Scientist: The target is a flavodoxin-like fold domain-containing protein from Actinomycetes: MSSLVVVSHPDPGSLTQHAARSVAEALRATGEPVEFADLAAEGFDPSFGTADLDLFRGTGEMPDDVATEQRRIDRADHLVVVFPMYWWSFPALLKGWIDRVFVNHWAYEFSPGGSFEAKLGRLTVHLLVVAGDDAESFRRHGVDVAVGTQIERGIIEYCGATLGSTTFLYSSDTRSSEELATDVRRIAGDLTARIADHEPAAV

The starting minibinder is: MKKRAGSVEAEALELKKDEKRIEVIFRLRDGEKSVVSKVKAPRKPDSLVLHMIASRIARGSGFPESAENARIALEKLIEEARR

A model of the two together, with the target as the first chain:
């Protein structure tokens, strides 16, 4: 079992980066292979440009930077995506990574004549979301439902991948560093146990 | 199995399914025009996912004026096939 941990946050000292490293460290402690992708530090270009459009139109090849990310994911059985909730959604960097990487000819196959194949059936995806607000506020305003619709179903299931888990690290704006660190350790342990058991998330 | 919406008929020609996936070879027909295509999708897709897949297939099927009916017929077909 191998894992890829992807983190999207510009500050290497951030809670988001700490959570991602903690998950990677916990996974490595099991003896399984773990790759770590820091999209901000690597300078991943999130902008969907003419090369991406040419691929979409069938007139161009997979861009080299996109193909590199796809090979990185292909080496993993579990993809752990760690990000802050910006504007109740993905930050732009991570959204651009999805836009450019999860495309035709890799994530799914759409062919002339109307054939469709979801291609990521071997992949299990885990979301770890850093949220400034608390769980009650998220439920009251339907933010958890929006993540379900947009990300869990609209991206992960559409591409044929399994949703392993969605975890929110709540109240990041108001809790002490010590409380947050304790919660990060618990989350990393729970995620590690889930991946070691190879079981999908409960509904 | 066959499902219809308006003038469009969707017919399953082959069906394979397991715990995670469903694969259907199907025919879409509208009058004298028809196309045979394939879908490989999650075993029991959420209604949004089914809509997205069926919409993409219908738009690519060559029935531009009946694409909405093609989507609906295909959705019905996959819903029945996944049972």
């Amino acid at each position: 079992m191998s894992s890829l941990v992807v983190v999207s946050h510009p500050d290497p000292g951030s809670l988001t980066q700490h959570a991602a490293r903690s998950v990677a460290e916990a996974l490595r402690a099991t003896g399984e292979p773990v790759e770590f992708a820091d999209l901000a530090a690597e300078g991943f270009d999130p902008s969907f440009g003419t090369a991406d459009l040419d691929l979409f139109r069938g007139t161009g090849e997979m861009p080299d930077d996109v193909a590199t990310e796809q090979r990185r994911i292909d080496r993993a059985d579990h993809l752990v995506v760690v990000f802050p909730m910006y504007w109740w959604s993905f930050p732009a960097l991570l959204k651009g990574w999805i836009d450019r990487v999860f495309v035709n000819h890799w994530a799914y196959e759409f062919s002339p004549g109307g054939s469709f194949e979801a291609k990521l059936g071997r992949l299990t995806v885990h979301l770890l979301v850093v949220a400034g607000d608390d769980a009650e506020s998220f439920r009251r305003h339907g933010v958890d439902v929006a993540v379900g619709t947009q990300i869990e179903r609209g991206i992960i299931e559409y591409c044929g991948a399994t949703l392993g888990s969605t975890t929110f690290l709540y109240s990041s704006d108001t809790r002490s560093s010590e409380e947050l660190a304790t919660d990060v350790r618990r989350i990393a342990g729970d995620l590690t146990a889930r991946i070691a058991d190879h079981e999908p998330a409960a509904v | 199995m066959k499902k219809r919406a308006g003038s469009v008929e969707a017919e399953a020609l082959e069906l394979k399914k397991d715990e995670k996936r469903i694969e259907v070879i199907f025919r879409l027909r509208d009058g004298e025009k028809s196309v045979v295509s394939k879908v490989k999708a999650p075993r029991k897709p959420d209604s949004l996912v089914l809509h997205m897949i069926a919409s993409r297939i219908a738009r690519g099927s060559g029935f531009p004026e009946s694409a909405e009916n093609a989507r609906i017929a295909l959705e019905k077909l996959i819903e029945e096939a996944r049972r």

All structures and binding outcomes here are computational predictions, not measurements.

What happens with alanine in place of the binder's Ser37 and isoleucine in place of its Ala41?

Colleague: Ser37 hydrogen-bonds to the target's Gly113 backbone and rests on Ser115, while Ala41 has no steady contact. The mutant is predicted to bind more tightly and becomes the parent. Ala37 lies against the target's Gly114 and Ser115, and Ile41 reaches Phe116. Covering that ring plausibly helps, though either substitution could be responsible.

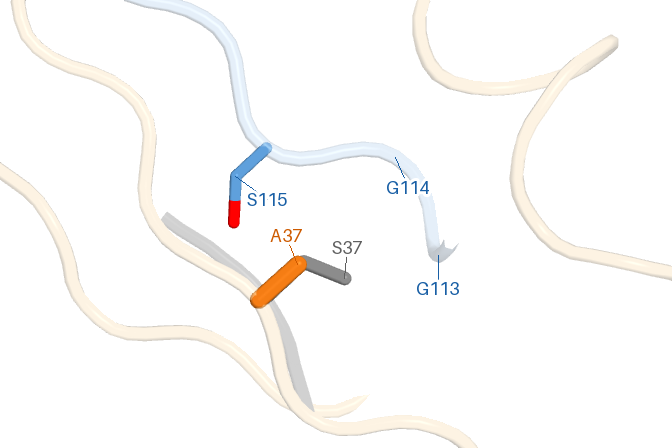
Alanine in place of Ser37 near Gly113, Gly114 and Ser115, with the old side chain gray, the new one orange and target residues blue. In every panel, a dashed line is a polar contact in that particular model; the text goes by what most predictions agree on, which may be fewer bonds.

Scientist: What about tyrosine in place of both Arg56 and Gly60 in the binder's helix?

Colleague: Arg56 lies against the target's Tyr108 and Phe110 and hydrogen-bonds to Tyr108 and Tyr158. Gly60 bonds backbone to backbone with Gly113. The pair is expected to reduce affinity. Both tyrosines touch Phe110, and Tyr56 also meets Phe116, but the ring contacts apparently cannot replace the lost hydrogen bonds.

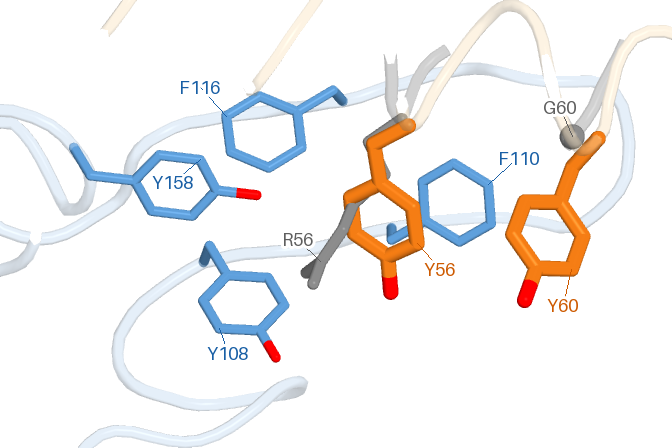
Tyrosines in place of Arg56 and Gly60, with the target's Tyr108, Phe110, Phe116 and Tyr158.

Scientist: And tryptophan in place of Asp46, with aspartate in place of Leu48?

Colleague: Asp46, in a binder loop, forms a salt bridge with the target's Arg153 and a backbone hydrogen bond to Glu157. Leu48 grazes Thr149 and Arg153. This mutant is predicted to bind far more weakly. Asp48 takes over the salt bridge, while Trp46 leans on Arg153 and Glu157 without the hydrogen bond. A bulky ring may suit that charged patch poorly.

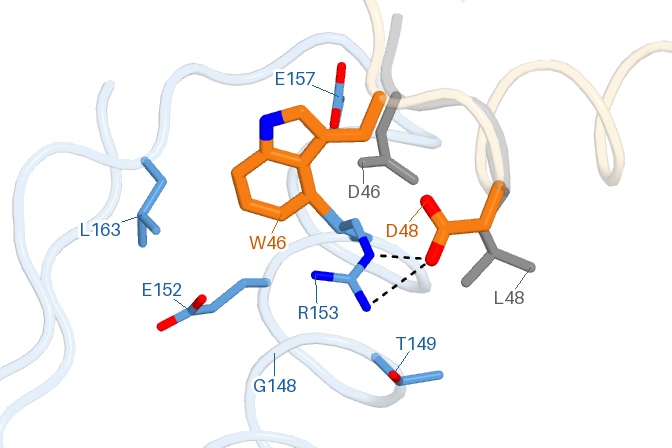
Tryptophan in place of Asp46 and aspartate in place of Leu48, near the target's Thr149, Arg153 and Glu157.

Scientist: How about leucine in place of Lys20 and tyrosine in place of Arg21?

Colleague: Lys20 has no steady partner, and Arg21 hydrogen-bonds to the target's Ala118 backbone. The change is predicted to be deleterious. Leu20 finds no partner either, while Tyr21 touches Gly121 and bonds to the Gly160 backbone instead. That exchange does not clearly explain the loss.

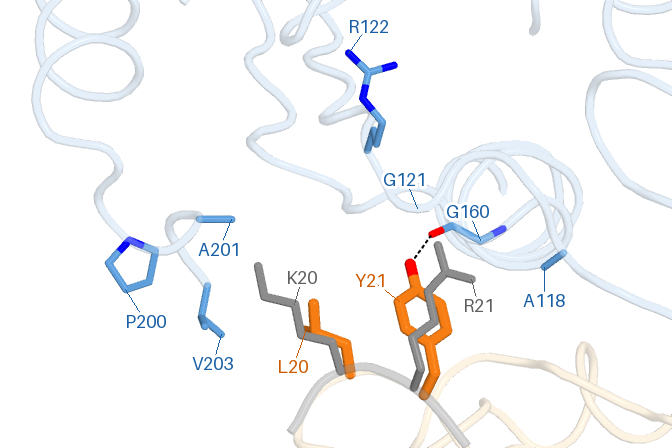
Leucine in place of Lys20 and tyrosine in place of Arg21, with the target's Ala118, Gly121 and Gly160.

Scientist: Suppose we put leucine in place of Ala37 and asparagine in place of Ser61?

Colleague: Ala37 sits against the target's Gly114 and Ser115, and Ser61 brushes Gly113 and Gly114. We expect a weaker binder. Asn61 gains a hydrogen bond to the Gly113 backbone, but Leu37 loses Ser115 and the binder's Val35 leaves Gly113. Larger side chains may crowd this glycine-rich turn.

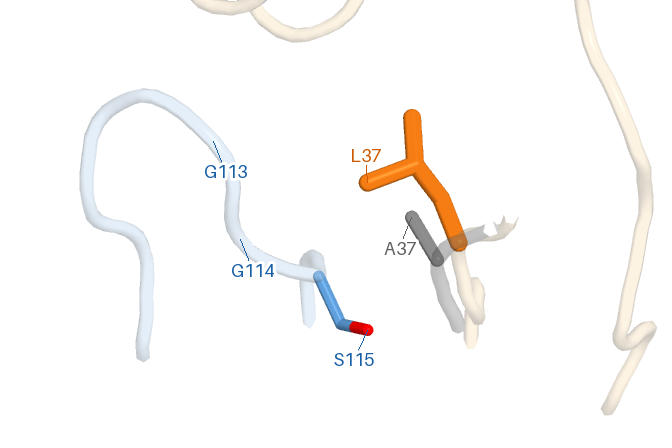
Leucine in place of Ala37, beside the target's Gly113, Gly114 and Ser115.

Scientist: What if serine returns in place of Ala37, with asparagine in place of Arg56?

Colleague: Ala37 touches the target's Gly114 and Ser115, and Arg56 spans Tyr108, Phe110 and Tyr158. This is expected to reduce affinity sharply. Ser37 regains its bond to Gly113, but the binder's Val35 and Gly60 both lose that glycine. Asn56 keeps Phe110 and the Tyr158 bond, yet seems too short to reach Tyr108.

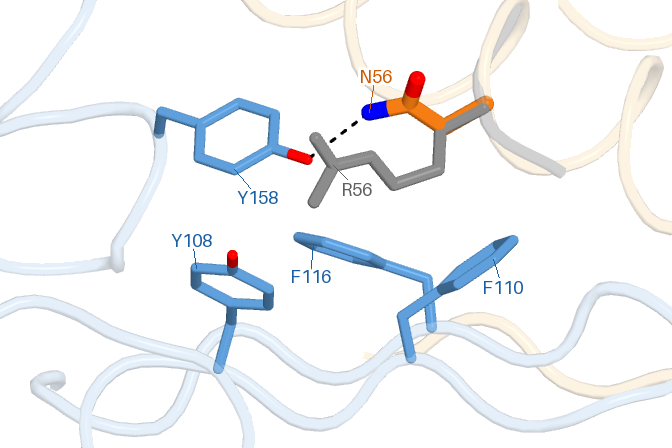
Asparagine in place of Arg56, with the target's Tyr108, Phe110, Phe116 and Tyr158.

Scientist: And aspartate in place of Lys40, with valine in place of Ile57?

Colleague: Lys40 pairs its backbone with the target's Phe116 and Ala118 and forms a salt bridge with Glu117. Ile57 contacts Gly114 and Phe116. The pair is predicted to be neutral, so the parent stays. Asp40 puts like charges together and Val57 loses Phe116, but the backbone bonds survive, suggesting that they matter more than the salt bridge.

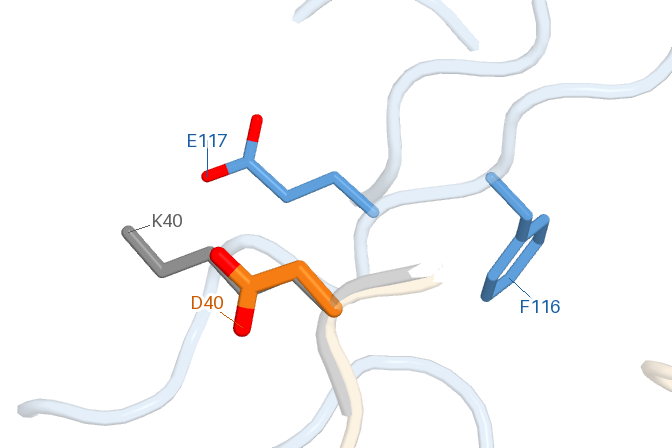
Aspartate in place of Lys40, beside the target's Phe116 and Glu117.

Scientist: What does glutamate in place of Asp46 do, with valine in place of Arg56?

Colleague: Asp46 engages the target's Arg153 and Glu157, and Arg56 bonds to Tyr108 and Tyr158. The mutant is predicted to bind more weakly. Glu46 keeps the backbone bond to Glu157 but loses the salt bridge, and Val56 retains only Phe110. Valine's short reach and inability to hydrogen-bond through its side chain may contribute.

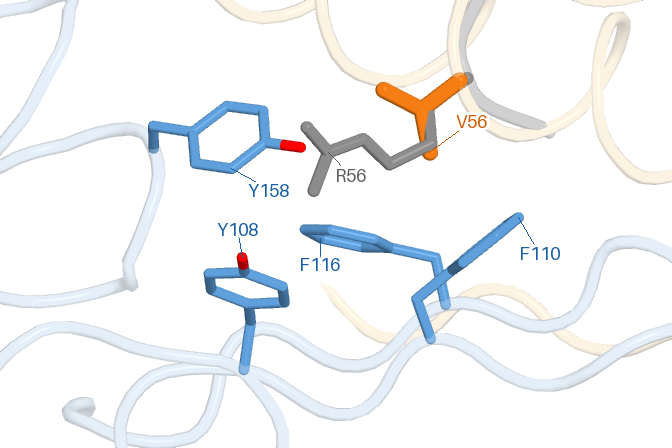
Valine in place of Arg56, with the target's Tyr108, Phe110, Phe116 and Tyr158.

Scientist: How about methionine in place of Pro45 and aspartate in place of Leu48?

Colleague: Pro45 only skims the target's Glu157, as Leu48 does Thr149 and Arg153. This pair is expected to enhance affinity, and the mutant becomes the parent. Met45 and Asp48 make only glancing contacts, with Glu157 and Arg153 respectively. The binder's Val49 gains Tyr158, but Asp46 loses its salt bridge and sits near the like-charged Glu157, and Arg56 loses its Tyr108 bond. These contacts do not readily explain the gain.

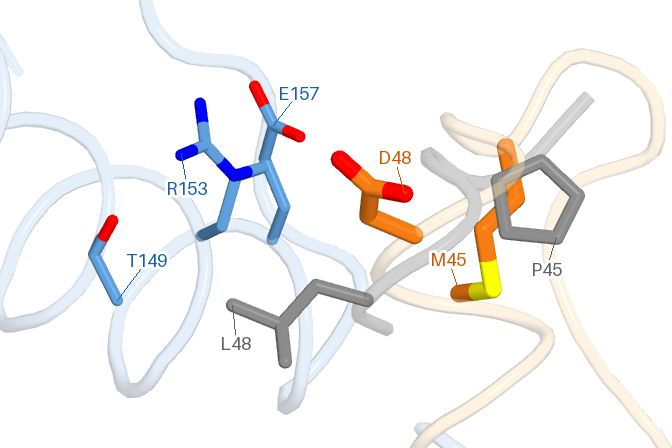
Methionine in place of Pro45 and aspartate in place of Leu48, near the target's Thr149, Arg153 and Glu157.

Scientist: What about tyrosine in place of both Lys20 and Phe26?

Colleague: Lys20 has no steady contact, and Phe26 grazes the target's Gly114. We expect a much weaker binder. Tyr20 brushes Ala202, Tyr26 hydrogen-bonds to the Gly114 backbone, and the binder's Asp48 gains a salt bridge with Arg153. None of that accounts for the drop, though the added hydroxyl at position 26 might disturb the binder's own packing.

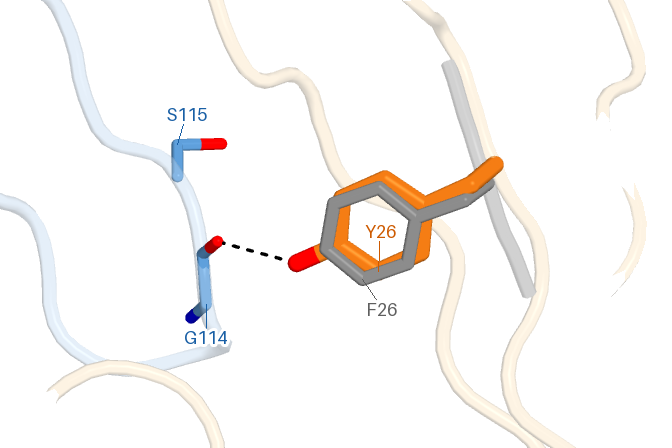
Tyrosine in place of Phe26, near the target's Gly114 and Ser115.

Scientist: And isoleucine in place of Pro42, with proline in place of Asp46?

Colleague: Pro42 rests on the target's Gly160, and Asp46 lies near Glu157. The change is predicted to be deleterious. Ile42 touches Glu157 and Gly160, and Pro46 touches Arg153 and Glu157, while the binder's Val49 loses Glu157. Although the charge repulsion is gone, moving a proline may reshape the link between strand and helix unfavorably.

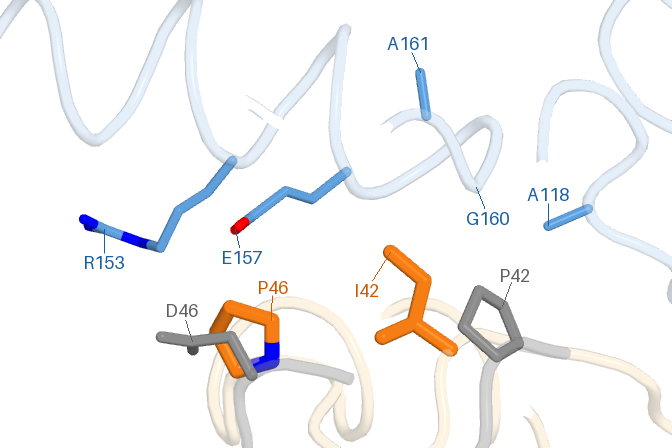
Isoleucine in place of Pro42 and proline in place of Asp46, near the target's Arg153, Glu157 and Gly160.

Scientist: What happens with arginine in place of Lys38 and leucine in place of Met52?

Colleague: The backbone of Lys38 bonds to the target's Ser115 and Phe116, while Met52 lies against Arg153 and Tyr158. Predicted affinity is essentially unchanged, and the parent is kept. Arg38 makes the same backbone bonds and Leu52 still covers Tyr158, so these conservative substitutions probably preserve what matters.

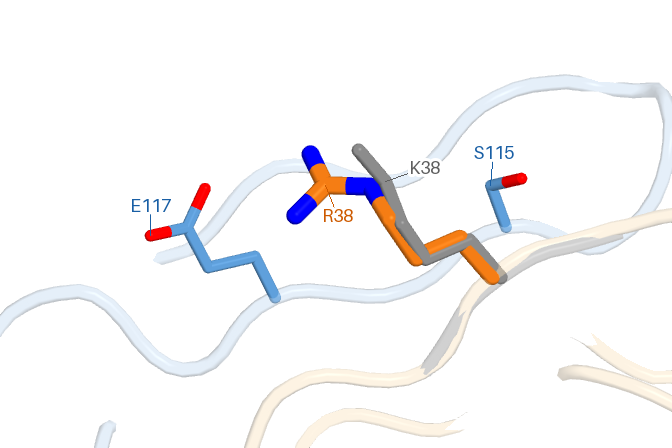
Arginine in place of Lys38, beside the target's Ser115 and Glu117.

Scientist: Suppose we put arginine in place of Val39 and tyrosine in place of Asp46?

Colleague: Val39 lightly touches the target's Phe116, and Asp46 sits near Glu157. This mutant is predicted to bind far more weakly. Its placement on the target is too uncertain to assign contacts. A charge beside Phe116 or another large ring at position 46 could be responsible.

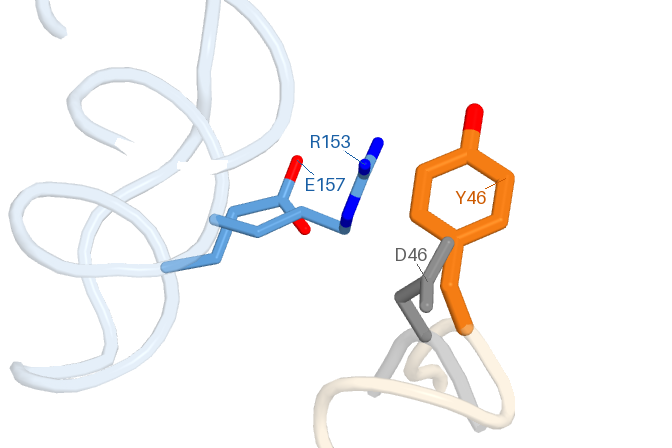
Tyrosine in place of Asp46, laid onto the parent's pose beside the target's Arg153 and Glu157.

Scientist: How about glutamine in place of Ala37 and phenylalanine in place of Ile57?

Colleague: Ala37 contacts the target's Ser115, and Ile57 contacts Gly114 and Phe116. The pair is predicted to be strongly deleterious. Gln37 shifts to Gly114, and Phe57 spreads across Gly114, Ser115 and Phe116. The binder's Lys38 loses its bond to Ser115, and Val35 and Gly60 lose Gly113. The extra bulk probably pushes the target's turn away.

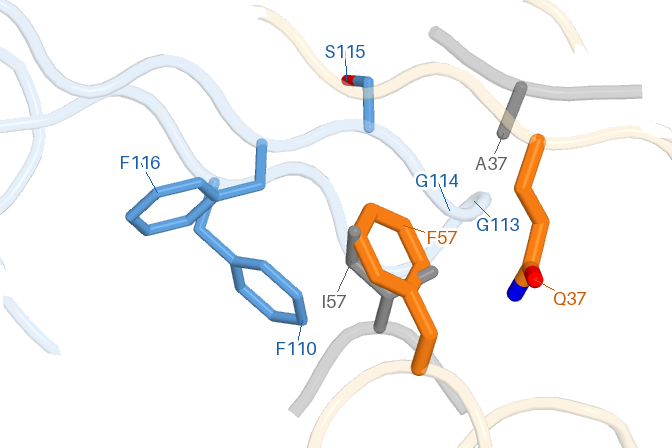
Glutamine in place of Ala37 and phenylalanine in place of Ile57, along the target's Gly113 to Phe116.

Scientist: And leucine in place of Lys20, with aspartate in place of Pro42?

Colleague: Lys20 lacks a steady partner, while Pro42 sits on the target's Gly160. This is expected to reduce affinity greatly. Leu20 just reaches Ala202 and Asp42 has no lasting contact, although the binder's Asp46 regains its backbone bond to Glu157. Losing proline's rigidity and fit may hurt, but Leu20 could share the blame.

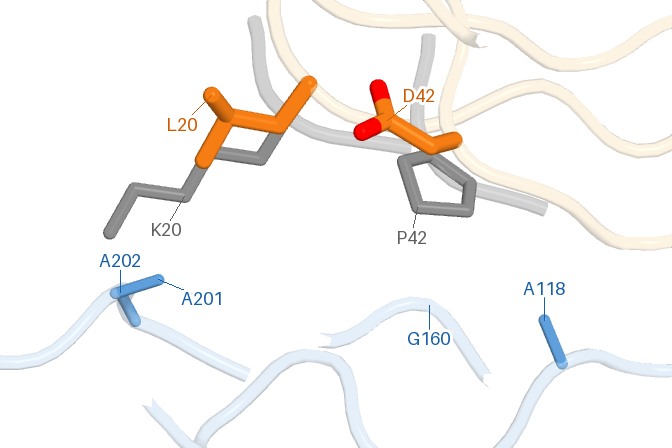
Leucine in place of Lys20 and aspartate in place of Pro42, with the target's Ala118, Gly160 and Ala202.

Scientist: What about glutamine in place of Pro42 and phenylalanine in place of Arg56?

Colleague: Pro42 contacts the target's Gly160, and Arg56 lies on Tyr108 and Phe110 while bonding to Tyr158. The mutant is expected to be a weaker binder. Gln42 adds a hydrogen bond to the Gly160 backbone. Phe56 touches Tyr108, Phe110 and Phe116 but cannot bond to Tyr158. That lost bond, or the lost proline, may outweigh the gains.

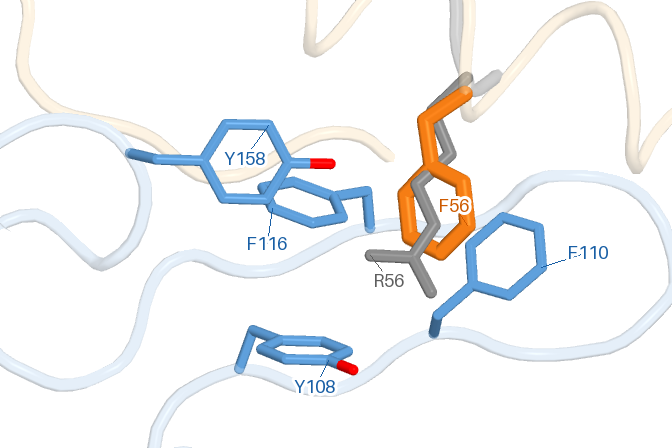
Phenylalanine in place of Arg56, with the target's Tyr108, Phe110, Phe116 and Tyr158.

Scientist: Which design comes out best overall?

Colleague: The one carrying Ala37, Ile41, Met45 and Asp48. It has a confidently modelled interface and is predicted to bind far more tightly than the starting design: MKKRAGSVEAEALELKKDEKRIEVIFRLRDGEKSVVAKVKIPRKMDSDVLHMIASRIARGSGFPESAENARIALEKLIEEARR

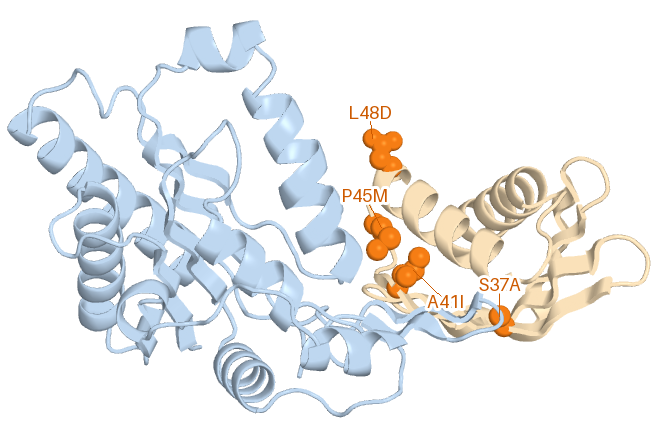
The final complex, with the target pale blue, the binder pale orange and side chains that differ from the start as orange spheres.

Scientist: So what does this target want from a binder?

Colleague: The predictions favor a strand that pairs with the target's Ser115 to Ala118 through the backbone of binder positions 38 and 40, where the side chains seem to have some freedom. They also favor nonpolar side chains at binder positions 41, 49, 52, 53 and 57, covering the target's Phe116 and Tyr158. Arginine suits position 56, probably because it both reaches across Tyr108 and Phe110 and hydrogen-bonds to Tyr158. Small residues at 37 and 60 fit the target's glycine-rich turn, and proline at 42 fits against Gly160.

They disfavor bulk around that turn, large rings at 46, and replacing the binder's Lys20, Pro42 or Arg56, while individual salt bridges look dispensable. Because every mutant carries two substitutions, these preferences for single positions remain inferences.